The starting design was a 66-residue minibinder that sat against the acyl-coenzyme A thioesterase THEM4 from Actinomycetes, using its second helix, the following loop and two strands.

Target sequence: MTVHRLTGTTHRETHCFVCSPTNESGLRIPFDYDDVAKVVHARFSFGENQSGAPTFVHGGIALAVLNEAMAWAVVSETGDFAVAASMTTDFRRPLRIGSGYSVRGTVLSRDAGQVRAEATIADDSARACAHAEAWFRVLSAATAQRLKARVARP

Starting design: MEKFELAFRPNAKEPYKKYIFDSFDELLRFLKERGVPEERLETLEIFYKLGISAFNLKDYGYAEVI

From the binder's second helix, I46, F47 and L50 gathered around target F81, while I52 in the loop rested against target W72. Binder R40 and K58 formed salt bridges with target D80, and binder N56 hydrogen-bonded to the backbone of target S76 and E77. Binder S53 paired backbones with target L6, and binder Y62 and E64 met target H4. Every structure and outcome here was computed, and none was tested experimentally. Each variant carried substitutions in the binder and was compared with the working design, the best one up to that point.

I46->H/I52->D was predicted to reduce affinity sharply relative to the starting design, and was discarded. The variant could not be placed reliably on the target. The helix residue I46 had touched target F81 and Q145, and the loop residue I52 had touched target W72. Polar groups probably suited these aromatic surfaces poorly, though either substitution could have been responsible.

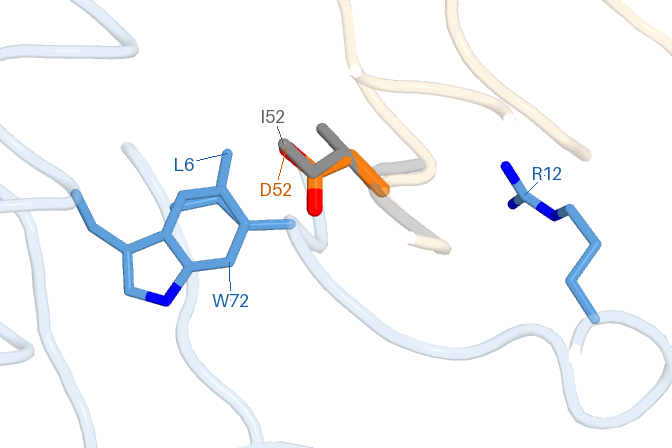
I52->D near target L6, R12 and W72, with the variant laid onto the earlier design's pose, the old side chain gray, the new one orange and target residues blue. Throughout, dashed lines are the polar contacts of just the one model drawn; the description keeps to bonds found in a majority of the models.

With N56->H in place, the binder underperformed the working design in the prediction, and its position became uncertain. On the third strand, asparagine had hydrogen-bonded to the backbone of target S76 and E77 and lain against G79. Histidine can also form hydrogen bonds, but its ring may not have reproduced the geometry of the small amide.

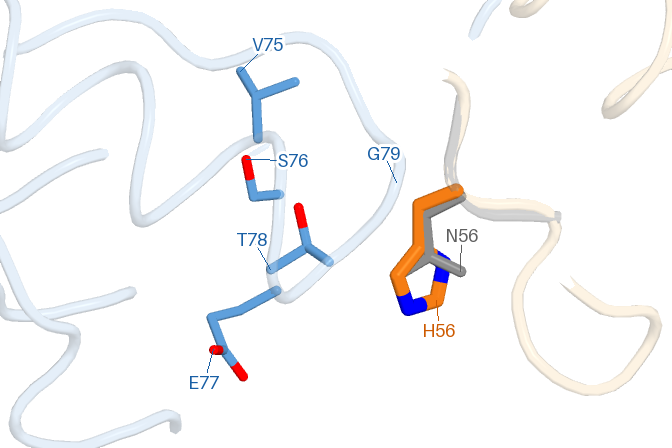
N56->H beside target V75 through G79.

E64->L probably left the binder holding the target about as tightly, so it was not adopted. On the fourth strand, leucine traded a hydrogen bond to target H4 for nonpolar contact with the same residue. Binder Y16 also gained a hydrogen bond and contact with that histidine, and binder R9 formed a salt bridge with target D35, which may have offset the loss.

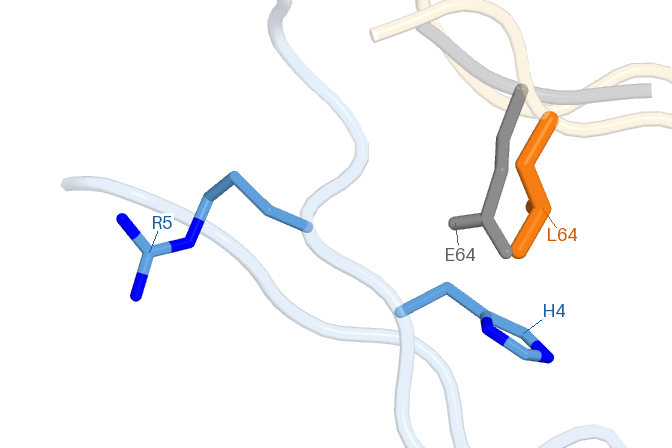
E64->L beside target H4 and R5.

The binder was next modified by R40->K/K49->V, and its predicted affinity fell steeply, with no dependable pose. Both positions lay in the second helix. Removing K49 should have eased repulsion from target K148, but R40 had engaged both target D80 and the G79 backbone. Lysine may have been unable to do both jobs, although the pair did not isolate that effect.

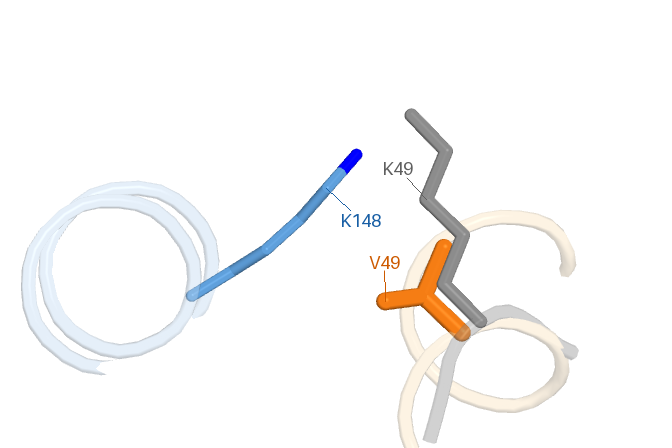
K49->V beside target K148.

With K49->R in place, predicted binding stayed level, and lysine was retained. The new residue was no longer close to the like charge of target K148. Instead it touched target E13 and made a backbone hydrogen bond to it, while binder S53 lost contact with target T7. These changes apparently balanced out.

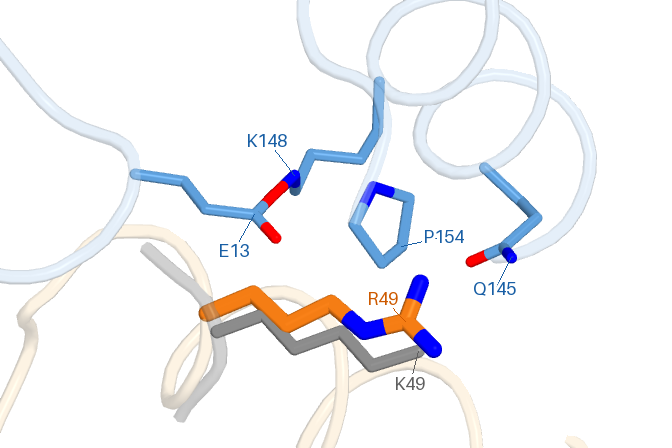
K49->R with target E13, Q145, K148 and P154.

For R40->Q, the computed verdict on binding was unfavorable, and no trustworthy pose emerged. Glutamine can donate hydrogen bonds, but it is shorter than arginine and neutral, so it could not keep the salt bridge to target D80. Together with the earlier lysine variant, this suggested that the site favored arginine's combination of charge, reach and multiple donors.

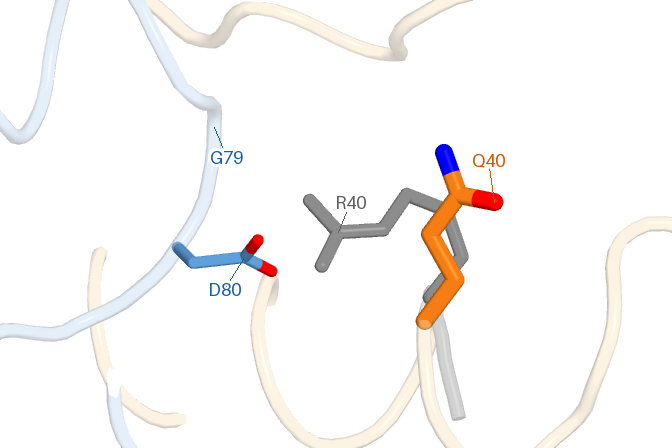
R40->Q beside target G79 and D80.

I46->L/I52->V was predicted to enhance affinity, and this variant became the working design. Leucine shifted the contacts of position 46 from target F81 and Q145 to A144 and K148, along a target helix. The smaller valine still rested against target W72. Both positions remained hydrophobic, so a better fit of shapes was a plausible explanation, but neither substitution could be credited alone.

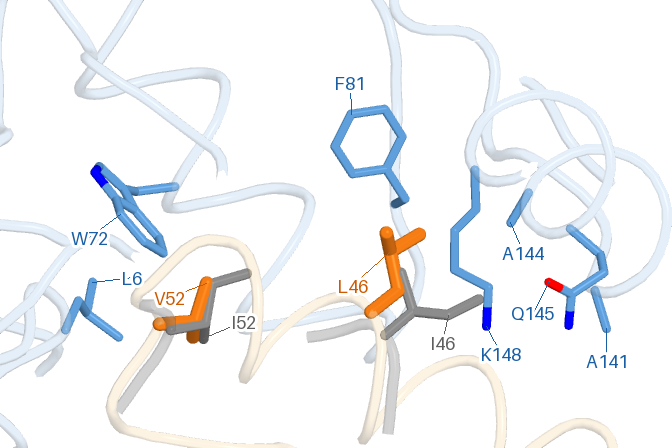
I46->L/I52->V among target L6, W72, F81, A141, A144, Q145 and K148.

With V52->M/K58->L in place, the modelled binder underperformed the working design. Methionine kept the contact with target W72, reached V75 and made a backbone hydrogen bond to R12. On the third strand, however, leucine gave up the salt bridge to target D80 and only grazed T78 and G79, while binder N56 lost its contact with target G79. The missing charge pair seemed the likelier cause.

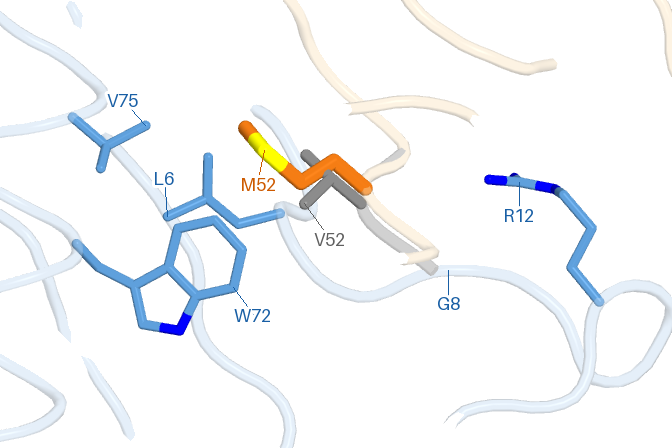
V52->M with target L6, G8, R12, W72 and V75.

S53->D/N56->L probably left the binder holding the target less tightly. Aspartate kept the loop's backbone pairing with target L6, hydrogen-bonded to the backbone of G8, T9 and T10, and formed a salt bridge with R12. Leucine touched target H4, Y33 and S76, but lacked asparagine's hydrogen bonds to S76 and E77. Binder K58 also lost its salt bridge, and binder G51 its backbone bond to target G8. The new contacts apparently could not repay these losses.

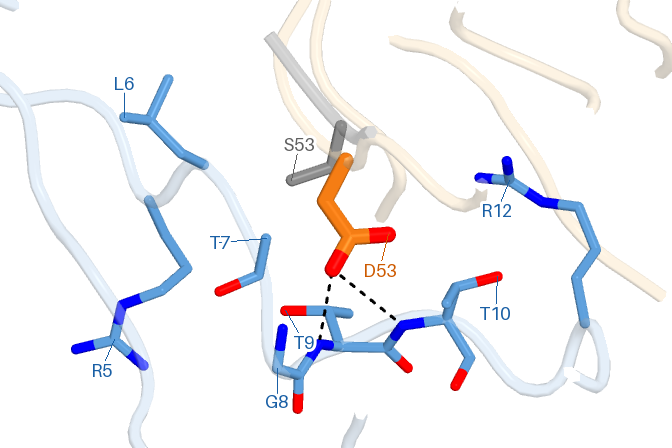
S53->D with target R5 through T10 and R12.

When the binder was modified by K58->E/E64->D, its computed affinity dropped markedly, and it had no convincing position on the target. Glutamate put a negative charge where lysine had paired with target D80, while aspartate shortened the side chain that hydrogen-bonded to target H4. The charge reversal was the more obvious suspect, though this variant could not separate the two.

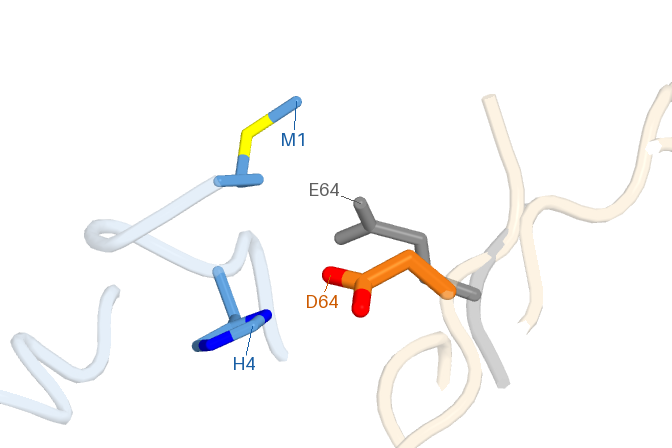
E64->D near target M1 and H4.

With A54->Y in place, predicted binding rose substantially, and tyrosine was carried forward. Alanine, on the third strand, had touched only target L6, whereas tyrosine spread across H4, L6, Y33 and S76. Binder T43 also came against target F81, and binder K58 gained a hydrogen bond to the backbone of target T78. The large ring probably filled space that a methyl group had left empty.

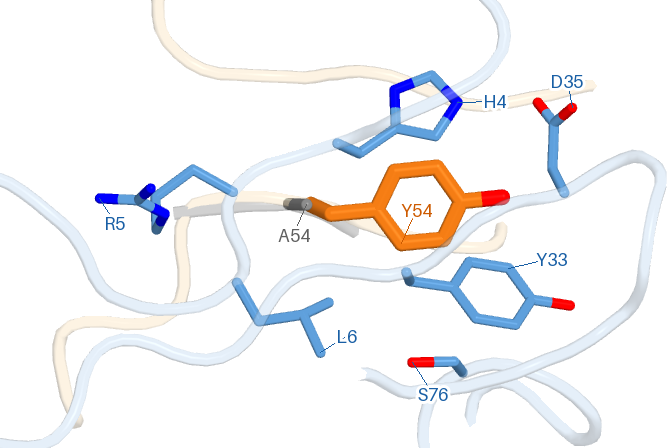
A54->Y among target H4, R5, L6, Y33, D35 and S76.

For N56->M/K58->Y, the predicted verdict was strongly unfavorable, and the binder's placement was unresolved. The two third-strand residues had hydrogen-bonded to the backbone of target S76, E77 and T78, and lysine had paired with D80. Methionine offers no comparable donor and tyrosine no positive charge, so both probably matched this polar stretch poorly.

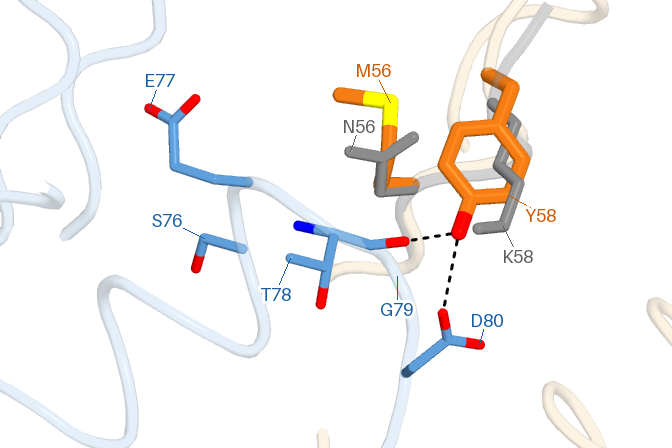
N56->M/K58->Y beside target S76 through D80.

K49->T/V52->M was predicted to preserve affinity, leaving the working design unchanged. Lysine had only brushed target T14, whereas threonine hydrogen-bonded to K148. Methionine kept valine's contacts with target R12 and W72 and added V75. Against these gains, binder T43 lost target F81 and binder L46 lost target Q145. Methionine thus appeared tolerable at position 52, at least alongside threonine.

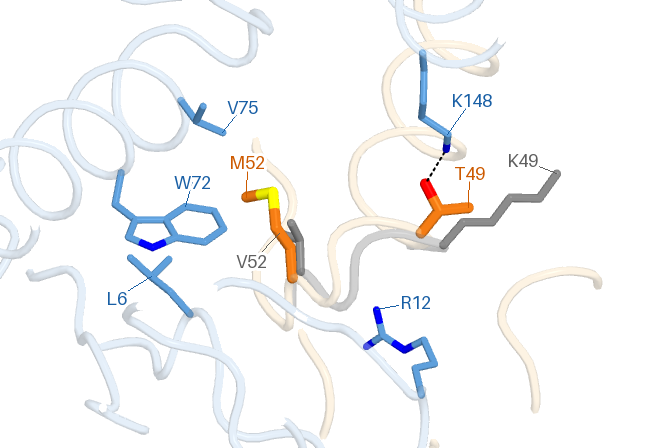
K49->T/V52->M with target L6, R12, W72, V75 and K148.

With L46->F/Y54->A in place, the binder fell far short of the working design in the prediction. Phenylalanine kept target F81 and exchanged Q145 for A144, but alanine made only glancing contact with target H4, R5 and L6. The binder's T43 and K58 contacts that had arrived with tyrosine also vanished. Given the earlier effect of A54->Y alone, losing that ring probably explained much of the decline.

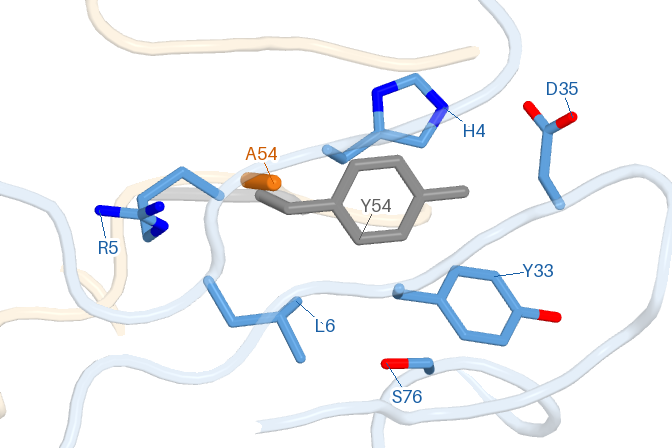
Y54->A among target H4, R5, L6, Y33, D35 and S76.

S53->N/E64->D probably left the binder holding the target more tightly, and both substitutions entered the working design. Asparagine kept the backbone pairing with target L6 and the hydrogen bond to R12, adding close contact with L6 but losing a bond to the G8 backbone. Aspartate engaged target H4 as glutamate had. Binder T43 and L46 lost contact with target F81, and binder K58 lost its bond to target T78, so the contacts did not readily explain the gain.

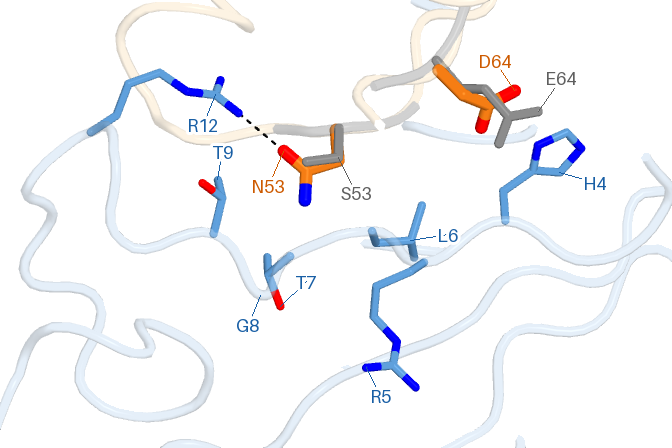
S53->N/E64->D with target H4 through T9 and R12.

The binder was then modified by K58->E alone, and its predicted affinity fell. The salt bridge to target D80 disappeared, and glutamate barely reached target T78. Binder E39 no longer sat near the like charge of target D80, but any relief was apparently insufficient. This isolated substitution supported the inference that position 58 needed a positive charge.

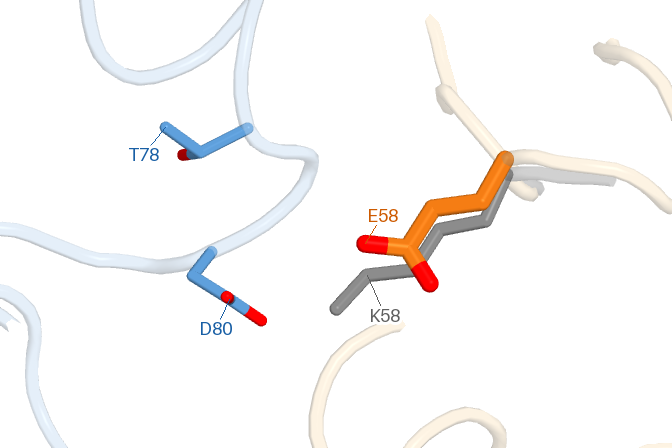
K58->E beside target T78 and D80.

With V65->Y in place, predicted binding fell sharply, and no reliable complex was obtained. Valine, on the fourth strand, had made only marginal contact with target R12, so lost contacts did not account for the result. The bulky ring may have crowded that arginine or disturbed the binder's own fold.

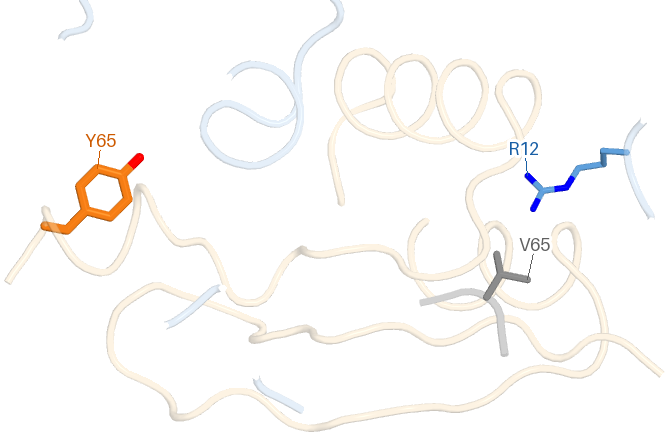
V65->Y near target R12, with the variant laid onto the earlier design's pose.

For V52->L/N56->R, the computed verdict was heavily unfavorable. Leucine still touched target W72 but lost the backbone hydrogen bond to R12. Arginine still touched target G79 but lost the bonds to S76 and E77. Binder N53 and K58 gained hydrogen bonds to the backbone of target T7 and T78, respectively, yet the lysine now lay near the like charge of target R110, and binder E2 lost target H11. Losing asparagine's bonds probably contributed, as in earlier variants.

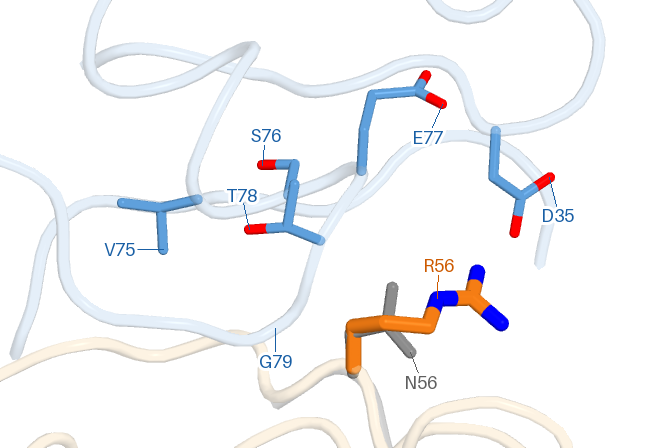
N56->R with target D35 and V75 through G79.

Y54->F/N56->D was predicted to reduce affinity greatly, and the binder could not be positioned with confidence. Phenylalanine removed the hydroxyl from the ring that had met target H4, L6, Y33 and S76. Aspartate matches asparagine in size but cannot donate side-chain hydrogen bonds to backbone carbonyls, such as those of target S76 and E77. That offered a plausible cause, although a role for the hydroxyl remained open.

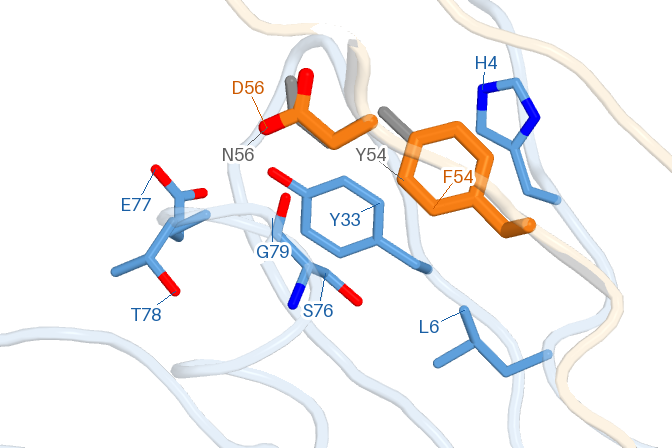
Y54->F/N56->D with target H4, L6, Y33 and S76 through G79.

The best design overall carried I46->L/I52->V/S53->N/A54->Y/E64->D. It was predicted to bind far better than the starting design, with a confidently modelled interface.

Final design: MEKFELAFRPNAKEPYKKYIFDSFDELLRFLKERGVPEERLETLELFYKLGVNYFNLKDYGYADVI

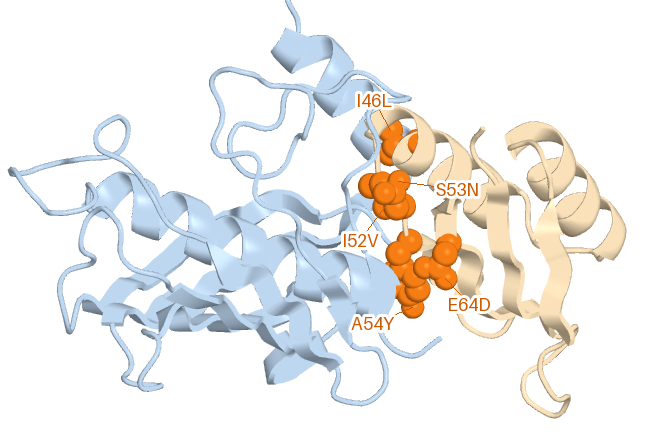
The whole final complex, with the target pale blue, the binder pale orange and side chains that differ from the start shown as orange spheres.

The predictions favored a binder with hydrophobic contacts beside precise polar ones. Tyrosine at binder position 54, covering target H4, L6, Y33 and S76, gave the clearest single gain. Leucine at 46 and valine at 52 suited the surfaces near target Q145 and W72, while binder F47 and L50, never varied, covered target F81. Around target S76 through D80, the predictions favored arginine at 40, asparagine at 56 and lysine at 58, supplying backbone hydrogen bonds and positive charges for D80. Every variant that replaced one of these three fared worse.

Asparagine at 53, facing target L6 and R12, and aspartate at 64, facing target H4, were favored as a pair, while position 49 appeared tolerant. The changes to avoid, on these predictions, were polar residues at 46 and 52 together, a return to alanine at 54, an acid at 58, a bulky ring at 65, and any trade of the polar anchors for extra contact elsewhere.